Antibody Fv variants against a ComEA protein

The target is the competence protein ComEA helix-hairpin-helix repeat protein from Alteromonadaceae.

Target sequence: MKKLKYLILSAALVSGCAFMPAQAAETAPKEVMTQAFEAKLDINKASAEELTALPGVGMKKAAEIVKFRELNGNFKSVDELVNVKGIGVKMVAKISGLVKV

Starting Fv, with heavy (HC) and light (LC) chains each numbered sequentially: VH: EVQLVQSGAEVKKPGSSVKVSCKASGGSISDVAISWVRQAPGQGLEWMGAIIPILGTINYAQKFQGRVTITADESTSTAYMELSSLRSEDTAVYYCARHGDTGGALEYWGQGTLVTVSS VL: NFMLTQPHSVSESPGKTVTISCTRSSGSIGVFYVQWYQQRPGSAPTTVIYEDSKRPSGVPDRFSGSIDSSSNSASLTISGLKTEDEADYYCQSLEGNPLAVIFGGGTKLTVL

In silico complex, binder last:
Amino acid sequence: MKKLKYLILSAALVSGCAFMPAQAAETAPKEVMTQAFEAKLDINKASAEELTALPGVGMKKAAEIVKFRELNGNFKSVDELVNVKGIGVKMVAKISGLVKV
Amino acid sequence: EVQLVQSGAEVKKPGSSVKVSCKASGGSISDVAISWVRQAPGQGLEWMGAIIPILGTINYAQKFQGRVTITADESTSTAYMELSSLRSEDTAVYYCARHGDTGGALEYWGQGTLVTVSS
Amino acid sequence: NFMLTQPHSVSESPGKTVTISCTRSSGSIGVFYVQWYQQRPGSAPTTVIYEDSKRPSGVPDRFSGSIDSSSNSASLTISGLKTEDEADYYCQSLEGNPLAVIFGGGTKLTVL
């Protein structure tokens, strides 16, 4: 349930003041739900700071993700995160739905 | 304490297949990586592949691609390695090993299974 | 594609110190953790060093691991050598592609 803010973060434009239902009728549908929900974090492009938004990923792990892709090249799959120092199978399973390559 | 118990030694003819089992006690295999490593007589350790059941990930070393199949049965906490089209150079001790949570270390090793391929 | 190169054998006297090297042929040694395994004849390998320099419970502190970025290598150092340390030693790291485990060729340690 705490993931609602990411969905709404993509649609932060949606929860503008009052959400004014009257204006919803004239705007493009704000609930392009699949697109807002699919705003997954690109682990090949995200900065270390952006990566810390992931649960269990602090600055140290975020720096290791960036170091990995800079020295090894881009991730070819989310599963490759298990090869990053400090990131294991349990963490990748937890965050796999929040990231993309 | 996690223990990995492997199936017993096998004698096989060239061209046949072998399937080695690796049962984990004291823990689930669902959220860990399990590797298979072999060692021919007088030789070093050779990684064959790994499985991570919760991620649906199976990776094979290039040398064994097409001949090795690695599977897991999470309900029995058992991993399997099947090697087909056996040749005499496949004579080796075959180990399963469970990786630690991070870092890629092979933390727990099975006792090994000797597979002898001879005519 | 990369190799971990170890000396074929090393020998040293009881009480002395030995260092076994593990050199990565390509890519940085520092990107992935290095592990060290001890294998006695007829037995499965056991971990003596993981995550570059950590010791599992029960491994004596005379075993230590280190990384040297300038030579792109890892080292296992065994001080106060004992005859029971006579074994084969393997370093291990990862390849940059998914879930590829690479072992060094192994080093036979003889304690004379």
């Amino acid at each position: 349930m705490k993931k609602l803010k990411y969905l709404i973060l993509s649609a932060a434009l949606v929860s503008g003041c009052a959400f004014m239902p009257a204006q919803a009728a004239e705007t493009a549908p704000k609930e392009v739900m699949t697109q807002a929900f699919e705003a997954k974090l690109d682990i090949n492009k995200a900065s270390a700071e952006e990566l810390t938004a992931l649960p269990g990923v602090g600055m140290k792990k975020a720096a290791e993700i960036v170091k990995f892709r800079e020295l090894n090249g881009n991730f070819k799959s989310v599963d490759e995160l298990v090869n990053v120092k400090g990131i294991g199978v349990k963490m990748v399973a937890k965050i796999s739905g929040l990231v993309k390559v | 304490e996690v223990q990995l118990v492997q199936s017993g030694a096998e004698v096989k003819k060239p061209g046949s297949s072998v399937k080695v089992s690796c049962k984990a006690s004291g823990g689930s295999i669902s959220d860990v990586a399990i590797s298979w490593v072999r060692q021919a007589p007088g030789q070093g350790l050779e990684w064959m592949g790994a499985i991570i059941p919760i991620l649906g990930t199976i990776n094979y070393a290039q040398k064994f691609q097409g001949r090795v199949t690695i599977t897991a049965d999470e309900s029995t906490s058992t991993a399997y390695m099947e090697l087909s089209s056996l040749r005499s150079e496949d004579t080796a001790v075959y180990y399963c090993a469970r990786h630690g949570d991070t870092g890629g270390a092979l933390e727990y090793w099975g006792q090994g299974t000797l597979v002898t391929v001879s005519s | 594609n990369f190799m971990l190169t170890q000396p074929h054998s090393v020998s040293e006297s009881p009480g002395k110190t030995v260092t076994i090297s593990c050199t990565r042929s390509s890519g940085s040694i520092g990107v992935f953790y290095v592990q060290w395994y001890q294998q006695r004849p007829g037995s499965a390998p056991t971990t003596v060093i993981y995550e570059d320099s950590k010791r599992p419970s029960g491994v004596p502190d005379r075993f230590s691991g280190s990384i040297d970025s300038s030579s792109n290598s890892a080292s296992l150092t065994i001080s106060g050598l004992k005859t029971e340390d006579e074994a084969d030693y393997y370093c291990q790291s990862l390849e940059g592609n998914p879930l590829a485990v690479i072992f060094g060729g192994g080093t036979k340690l003889t304690v004379l």

All structures and binding outcomes here are computed predictions, and none comes from an experiment.

Design 1. Would HC D31K/I54L tighten or loosen the starting design's grip on the target?

Result: Loosen it greatly, the prediction says. In the start, HC D31 in CDR-H1 forms a salt bridge with target K90, and HC I54 in CDR-H2 rests against target A93. The variant has no reliable pose. A lysine facing K90 would plausibly replace attraction with repulsion, though the leucine may share the blame.

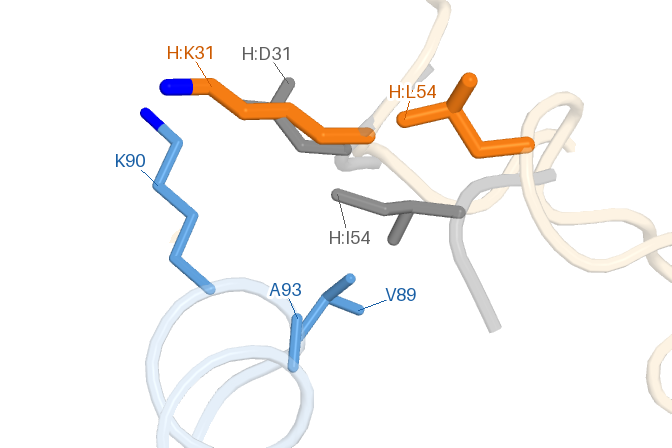
HC D31K/I54L laid onto the earlier pose near target V89, K90 and A93, with old side chains gray, new ones orange and target residues blue. Only one of the repeated predictions is pictured each time, with dashes for its possible hydrogen bonds; the text follows the consensus of the predictions, so the two can differ.

Design 2. Tighter or looser binding after LC Y33K?

Result: Looser, as modelled. LC Y33 in CDR-L1 lies against target K85, whereas the new lysine meets target N83 in a changed pose. An aromatic ring is a good partner for the long, positively tipped side chain of K85, while a second lysine probably avoids it.

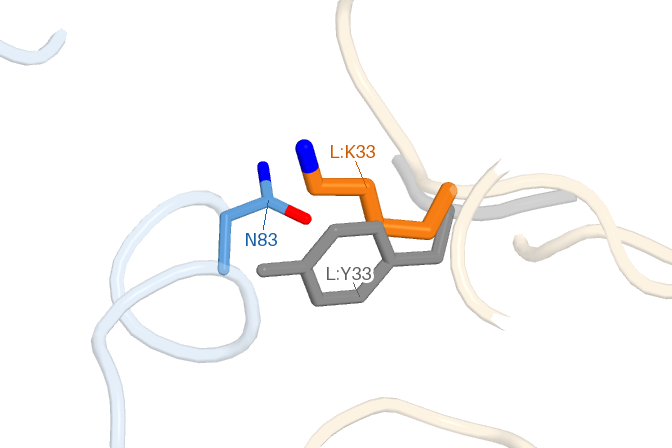
LC Y33K beside target N83, with the old binder laid onto the new pose.

Design 3. Is a variant with HC I52L and LC L99F likely to gain or lose affinity?

Result: Likely to lose a great deal. In the start, HC I52 in CDR-H2 sits against target V82 and V89, and LC L99 in CDR-L3 only grazes target N83. Leucine branches differently from isoleucine and may fit the valines poorly, or the phenylalanine may crowd its neighbours. The modelled complex is too uncertain to tell.

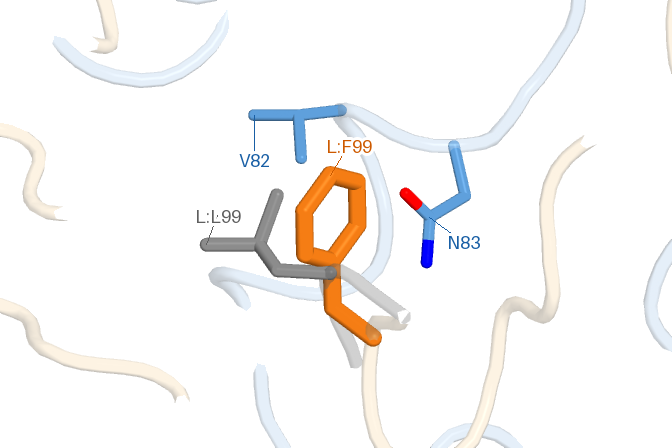
LC L99F laid onto the earlier pose near target V82 and N83.

Design 4. How does HC D31N with LC G30S rate: helps, hurts, or neutral?

Result: Hurts predicted binding badly. Asparagine keeps the approximate shape of HC D31 but lacks the charge that pairs with target K90. LC G30 in CDR-L1 hydrogen-bonds to target K85 through its backbone, in a geometry that serine might disturb. No dependable pose emerges, and either edit could be responsible.

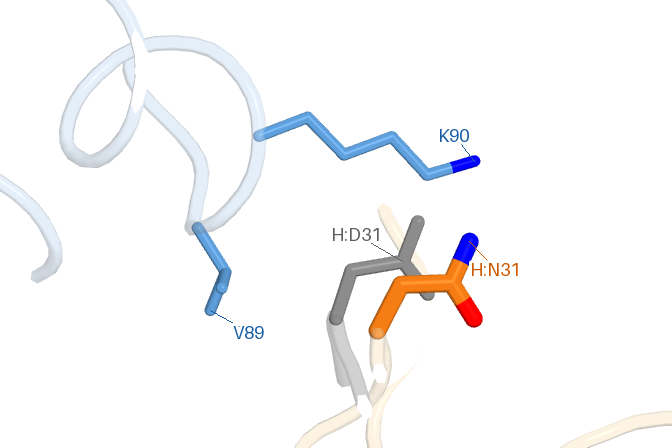
HC D31N laid onto the earlier pose near target V89 and K90.

Design 5. What does HC D31I with LC Y33D do to recognition of the target?

Result: Predicted recognition suffers severely. Isoleucine cannot keep the salt bridge to target K90, and aspartate removes the ring that lies against target K85. An acid near K85 might seem attractive, but it does not rescue this pair of edits, for which the new contacts cannot be assigned with confidence.

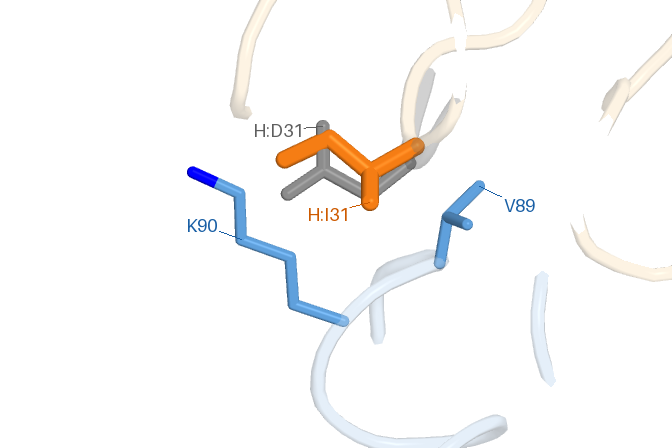
HC D31I laid onto the earlier pose near target V89 and K90.

Design 6. Would LC L99R tighten or loosen the grip on the target?

Result: Neither, likely. Where leucine only brushes target N83, arginine lies against it and forms a hydrogen bond. The cost of immobilising a flexible, charged side chain and stripping away some of its water may cancel that gain. The start remains the best design so far.

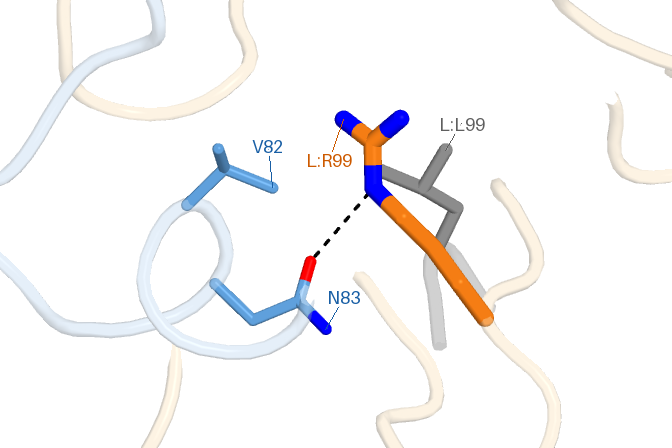
LC L99R near target V82 and N83.

Design 7. Tighter or looser binding after HC D31Q?

Result: Much looser, by prediction, and without a trustworthy pose. Glutamine is polar, but it is longer than aspartate and cannot form a salt bridge with target K90. This lone edit shows that the position matters in the starting design. It also suggests that losing the acid contributes to the declines with lysine, asparagine and isoleucine.

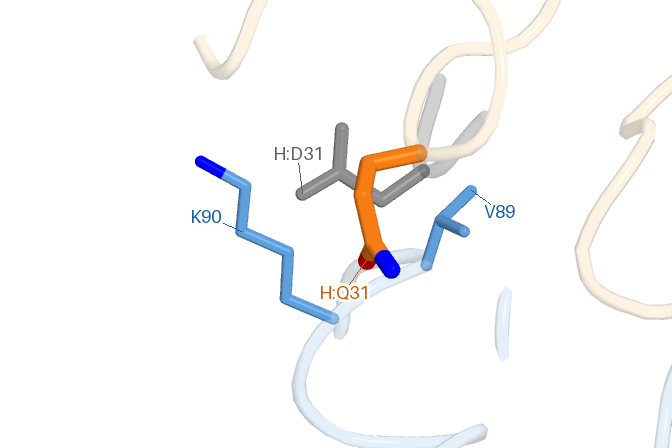
HC D31Q laid onto the earlier pose near target V89 and K90.

Design 8. Is a variant with HC D101Y and LC Y33H likely to gain or lose affinity?

Result: Likely to lose it, by a wide margin. HC D101 in CDR-H3 skims target G88, V89 and K90, so tyrosine adds bulk and removes a negative charge near a lysine. Histidine at LC 33 offers target K85 a smaller ring. Both changes could matter, but the variant cannot be placed reliably on the target.

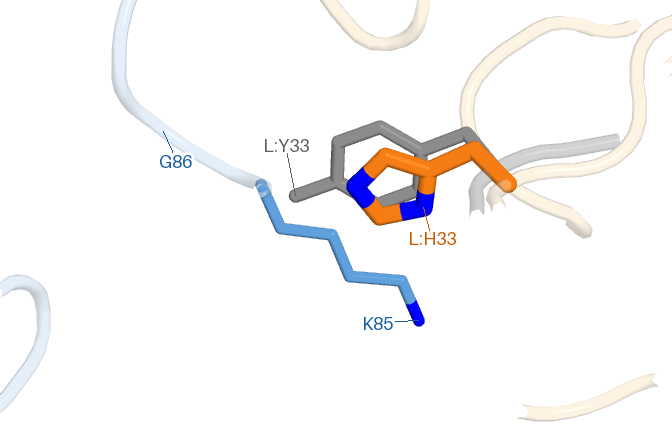
LC Y33H laid onto the earlier pose near target K85 and G86.

Design 9. How does LC F32Q/L99Y rate: helps, hurts, or neutral?

Result: Helps, in the prediction. LC F32 in CDR-L1 lies against target F68 and N72, while glutamine instead hydrogen-bonds to the backbone of target N83. LC Y99 makes fuller contact with N83 than leucine does, and the backbone of LC G96 gains a hydrogen bond to it too.

The heavy chain gives up the salt bridge from HC D31 to target K90, the contact of HC L55 with target A93, and the hydrogen bond from HC T57 to target D79. Closer engagement of N83 appears to outweigh these losses, though neither edit can be credited alone. Both are carried forward in the best design so far.

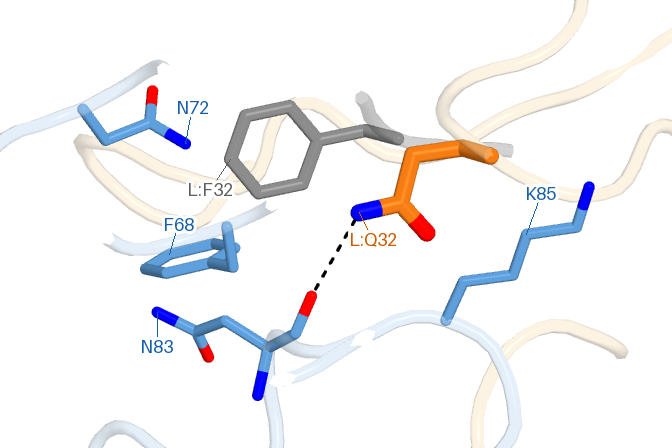
LC F32Q near target F68, N72, N83 and K85.

Design 10. How does HC D101S affect recognition of the target?

Result: Computed recognition suffers greatly, and no convincing pose remains. The aspartate's light contact with target G88, V89 and K90 does not explain so large a drop. Its charge may attract K90 from a distance, or it may shape CDR-H3. Either would also fit the decline of the design containing HC D101Y.

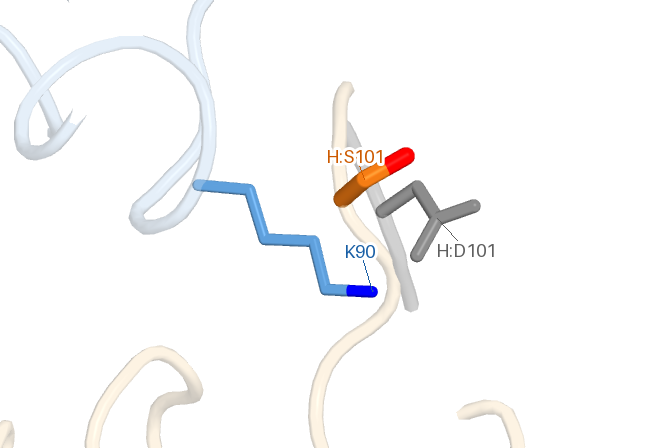
HC D101S near target K90.

Design 11. Would HC G100N tighten or loosen the grip on the target?

Result: Tighten it, as modelled. Neither glycine nor asparagine at this CDR-H3 position touches the target consistently, so contacts do not explain the gain. Asparagine allows fewer backbone conformations and might steady the loop. The edit joins LC F32Q/L99Y in the best design so far.

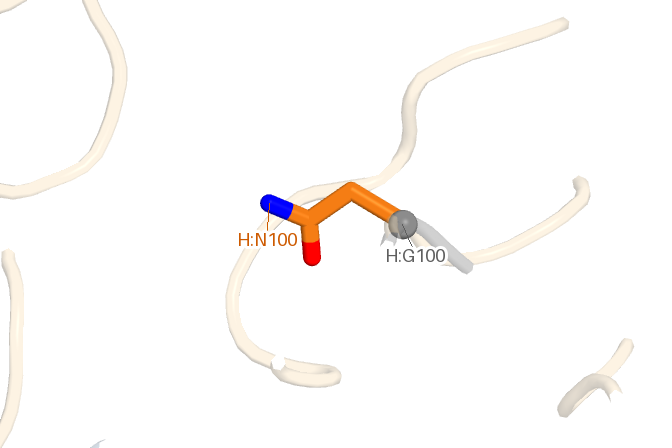
HC G100N, with no target residue close enough to be drawn.

Design 12. Tighter or looser binding after HC L55I with LC G96A?

Result: Far looser is the prediction. HC L55 in CDR-H2 touches target D79 and V92, but isoleucine reaches only D79. LC A96 in CDR-L3 keeps the backbone hydrogen bond to target N83 and adds contact with target F68, while HC D101 gains a salt bridge to target K90.

Against that, HC T57 parts from target D79, LC V31 parts from target L71, and LC N97 loses its hydrogen bond to the backbone of target N72. Small changes in shape seem to disturb the fit of both chains, and neither edit is kept.

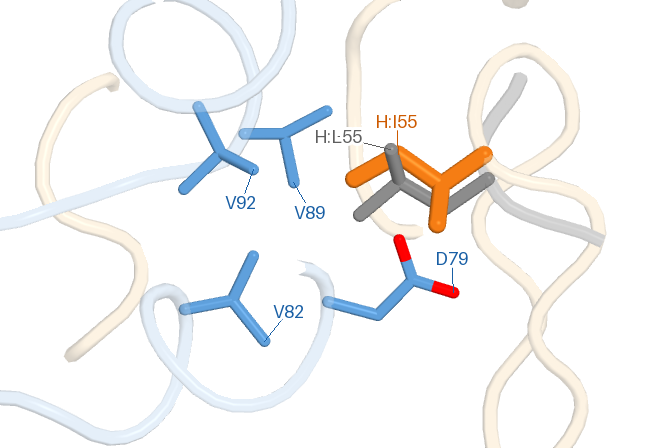
HC L55I near target D79, V82, V89 and V92.

Design 13. Is the LC G30W/Y33E variant likely to gain or lose affinity?

Result: Likely to lose affinity heavily. Both original residues engage target K85, LC G30 by a backbone hydrogen bond and LC Y33 by packing. Tryptophan may not fit where glycine sits, and glutamate, like aspartate earlier, may be a poor substitute for the ring. With no credible pose, both explanations remain tentative.

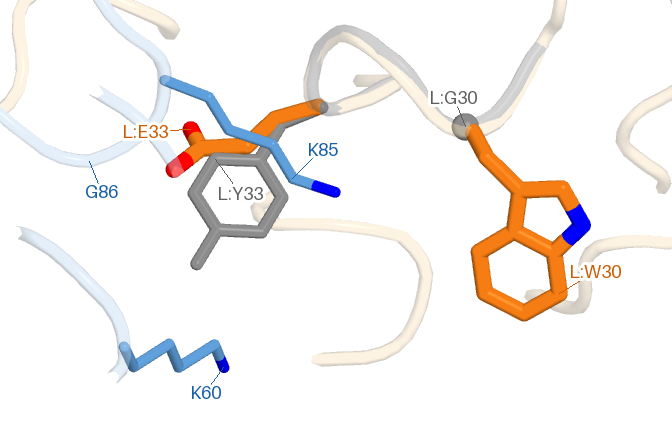
LC G30W/Y33E laid onto the earlier pose near target K60, K85 and G86.

Design 14. How does LC Y33N/N97H rate: helps, hurts, or neutral?

Result: Hurts, with a large fall in predicted binding. LC N33 still touches target K85. In CDR-L3, LC H97 stays against target N72 but trades the hydrogen bond to that residue's backbone for one to target E80. These modest changes do not readily explain the fall. Losing the tyrosine is a reasonable suspect, since every design that replaces it fares worse, but the histidine cannot be excluded.

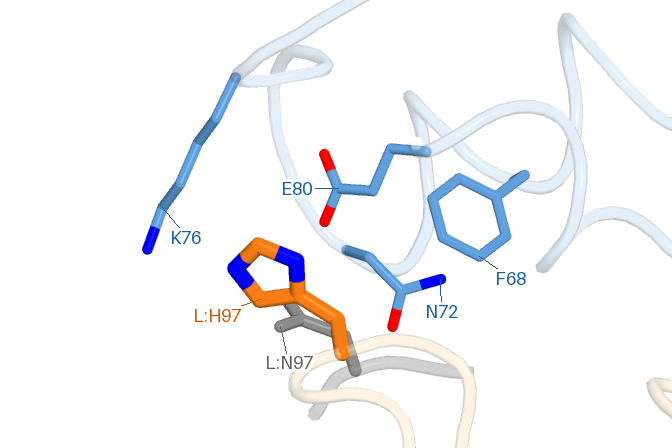
LC N97H near target F68, N72, K76 and E80.

Design 15. What is the effect of LC Q32F/N97G on recognition of the target?

Result: Predicted recognition improves. LC Q32 hydrogen-bonds to the backbone of target N83 and touches target K85, whereas the restored phenylalanine lies against target F68, N72 and N83. LC G97 gives up the asparagine's contacts with N72 and bonds to N83 through its own backbone.

HC D31 regains its salt bridge to target K90, HC L55 its contact with target A93, and HC T57 its hydrogen bond to target D79. Meanwhile HC I52 leaves target V82, and LC Y99 no longer packs against N83. Glycine may let CDR-L3 hold N83 while the ring covers F68, although the two effects are not separated. Both edits are kept.

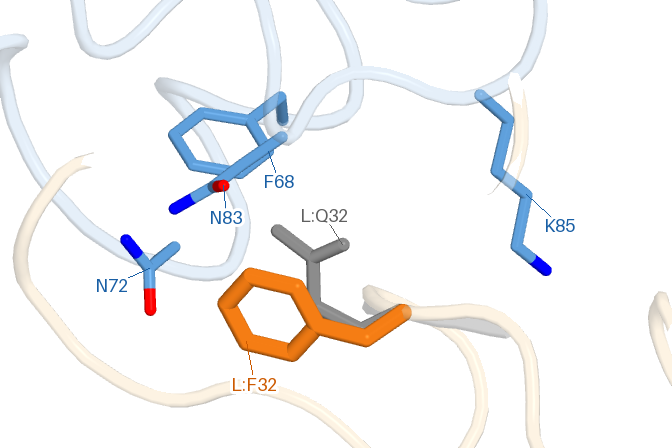
LC Q32F near target F68, N72, N83 and K85, with the old binder laid onto the new pose.

Design 15 is the best overall, with a confidently modelled interface and far better predicted binding than the start. Because LC 32 returns to phenylalanine, it differs from the start only by HC G100N and LC N97G/L99Y.

Final sequence: VH: EVQLVQSGAEVKKPGSSVKVSCKASGGSISDVAISWVRQAPGQGLEWMGAIIPILGTINYAQKFQGRVTITADESTSTAYMELSSLRSEDTAVYYCARHNDTGGALEYWGQGTLVTVSS VL: NFMLTQPHSVSESPGKTVTISCTRSSGSIGVFYVQWYQQRPGSAPTTVIYEDSKRPSGVPDRFSGSIDSSSNSASLTISGLKTEDEADYYCQSLEGGPYAVIFGGGTKLTVL

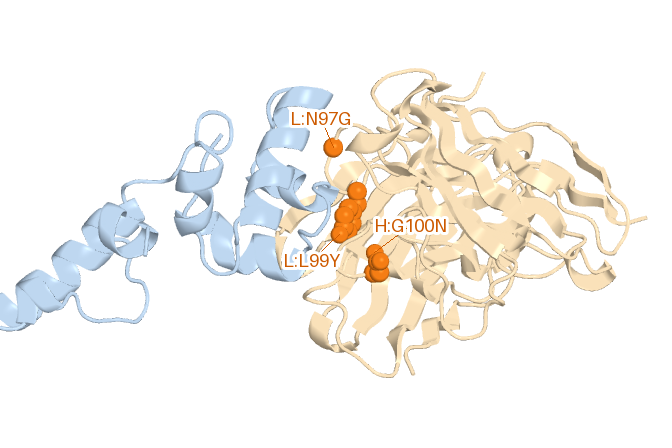
The whole final complex, with the target pale blue, the binder pale orange and side chains that differ from the start as orange spheres.

Against this target, the predictions favor a binder that gives partners to both K85 and K90. Target K90 pairs with aspartate at HC 31, although design 9 shows that the salt bridge itself can be traded away. Target K85 takes tyrosine at LC 33, a backbone hydrogen bond with glycine at LC 30, and a salt bridge with the unedited LC D52. At target N83, the preferred arrangement uses hydrogen bonds with the backbone of LC E95, G97 and Y99.

Nonpolar and aromatic side chains complete the modelled fit. LC V31 and F32 cover target F68, LC Y99 meets target V82 and V89, and HC I52, I54 and L55 together cover target V89, V92 and A93, with HC T57 bonding to target D79 alongside. In CDR-H3, the predictions favor asparagine at HC 100 and aspartate at HC 101 despite their scant direct contact.

The clearest things to avoid, each supported by a single edit, are removing the acid at HC 31 or HC 101 and putting lysine at LC 33. Paired edits argue less firmly against other replacements of LC Y33, adding a side chain at LC G30 or G96, and swapping leucine and isoleucine in CDR-H2.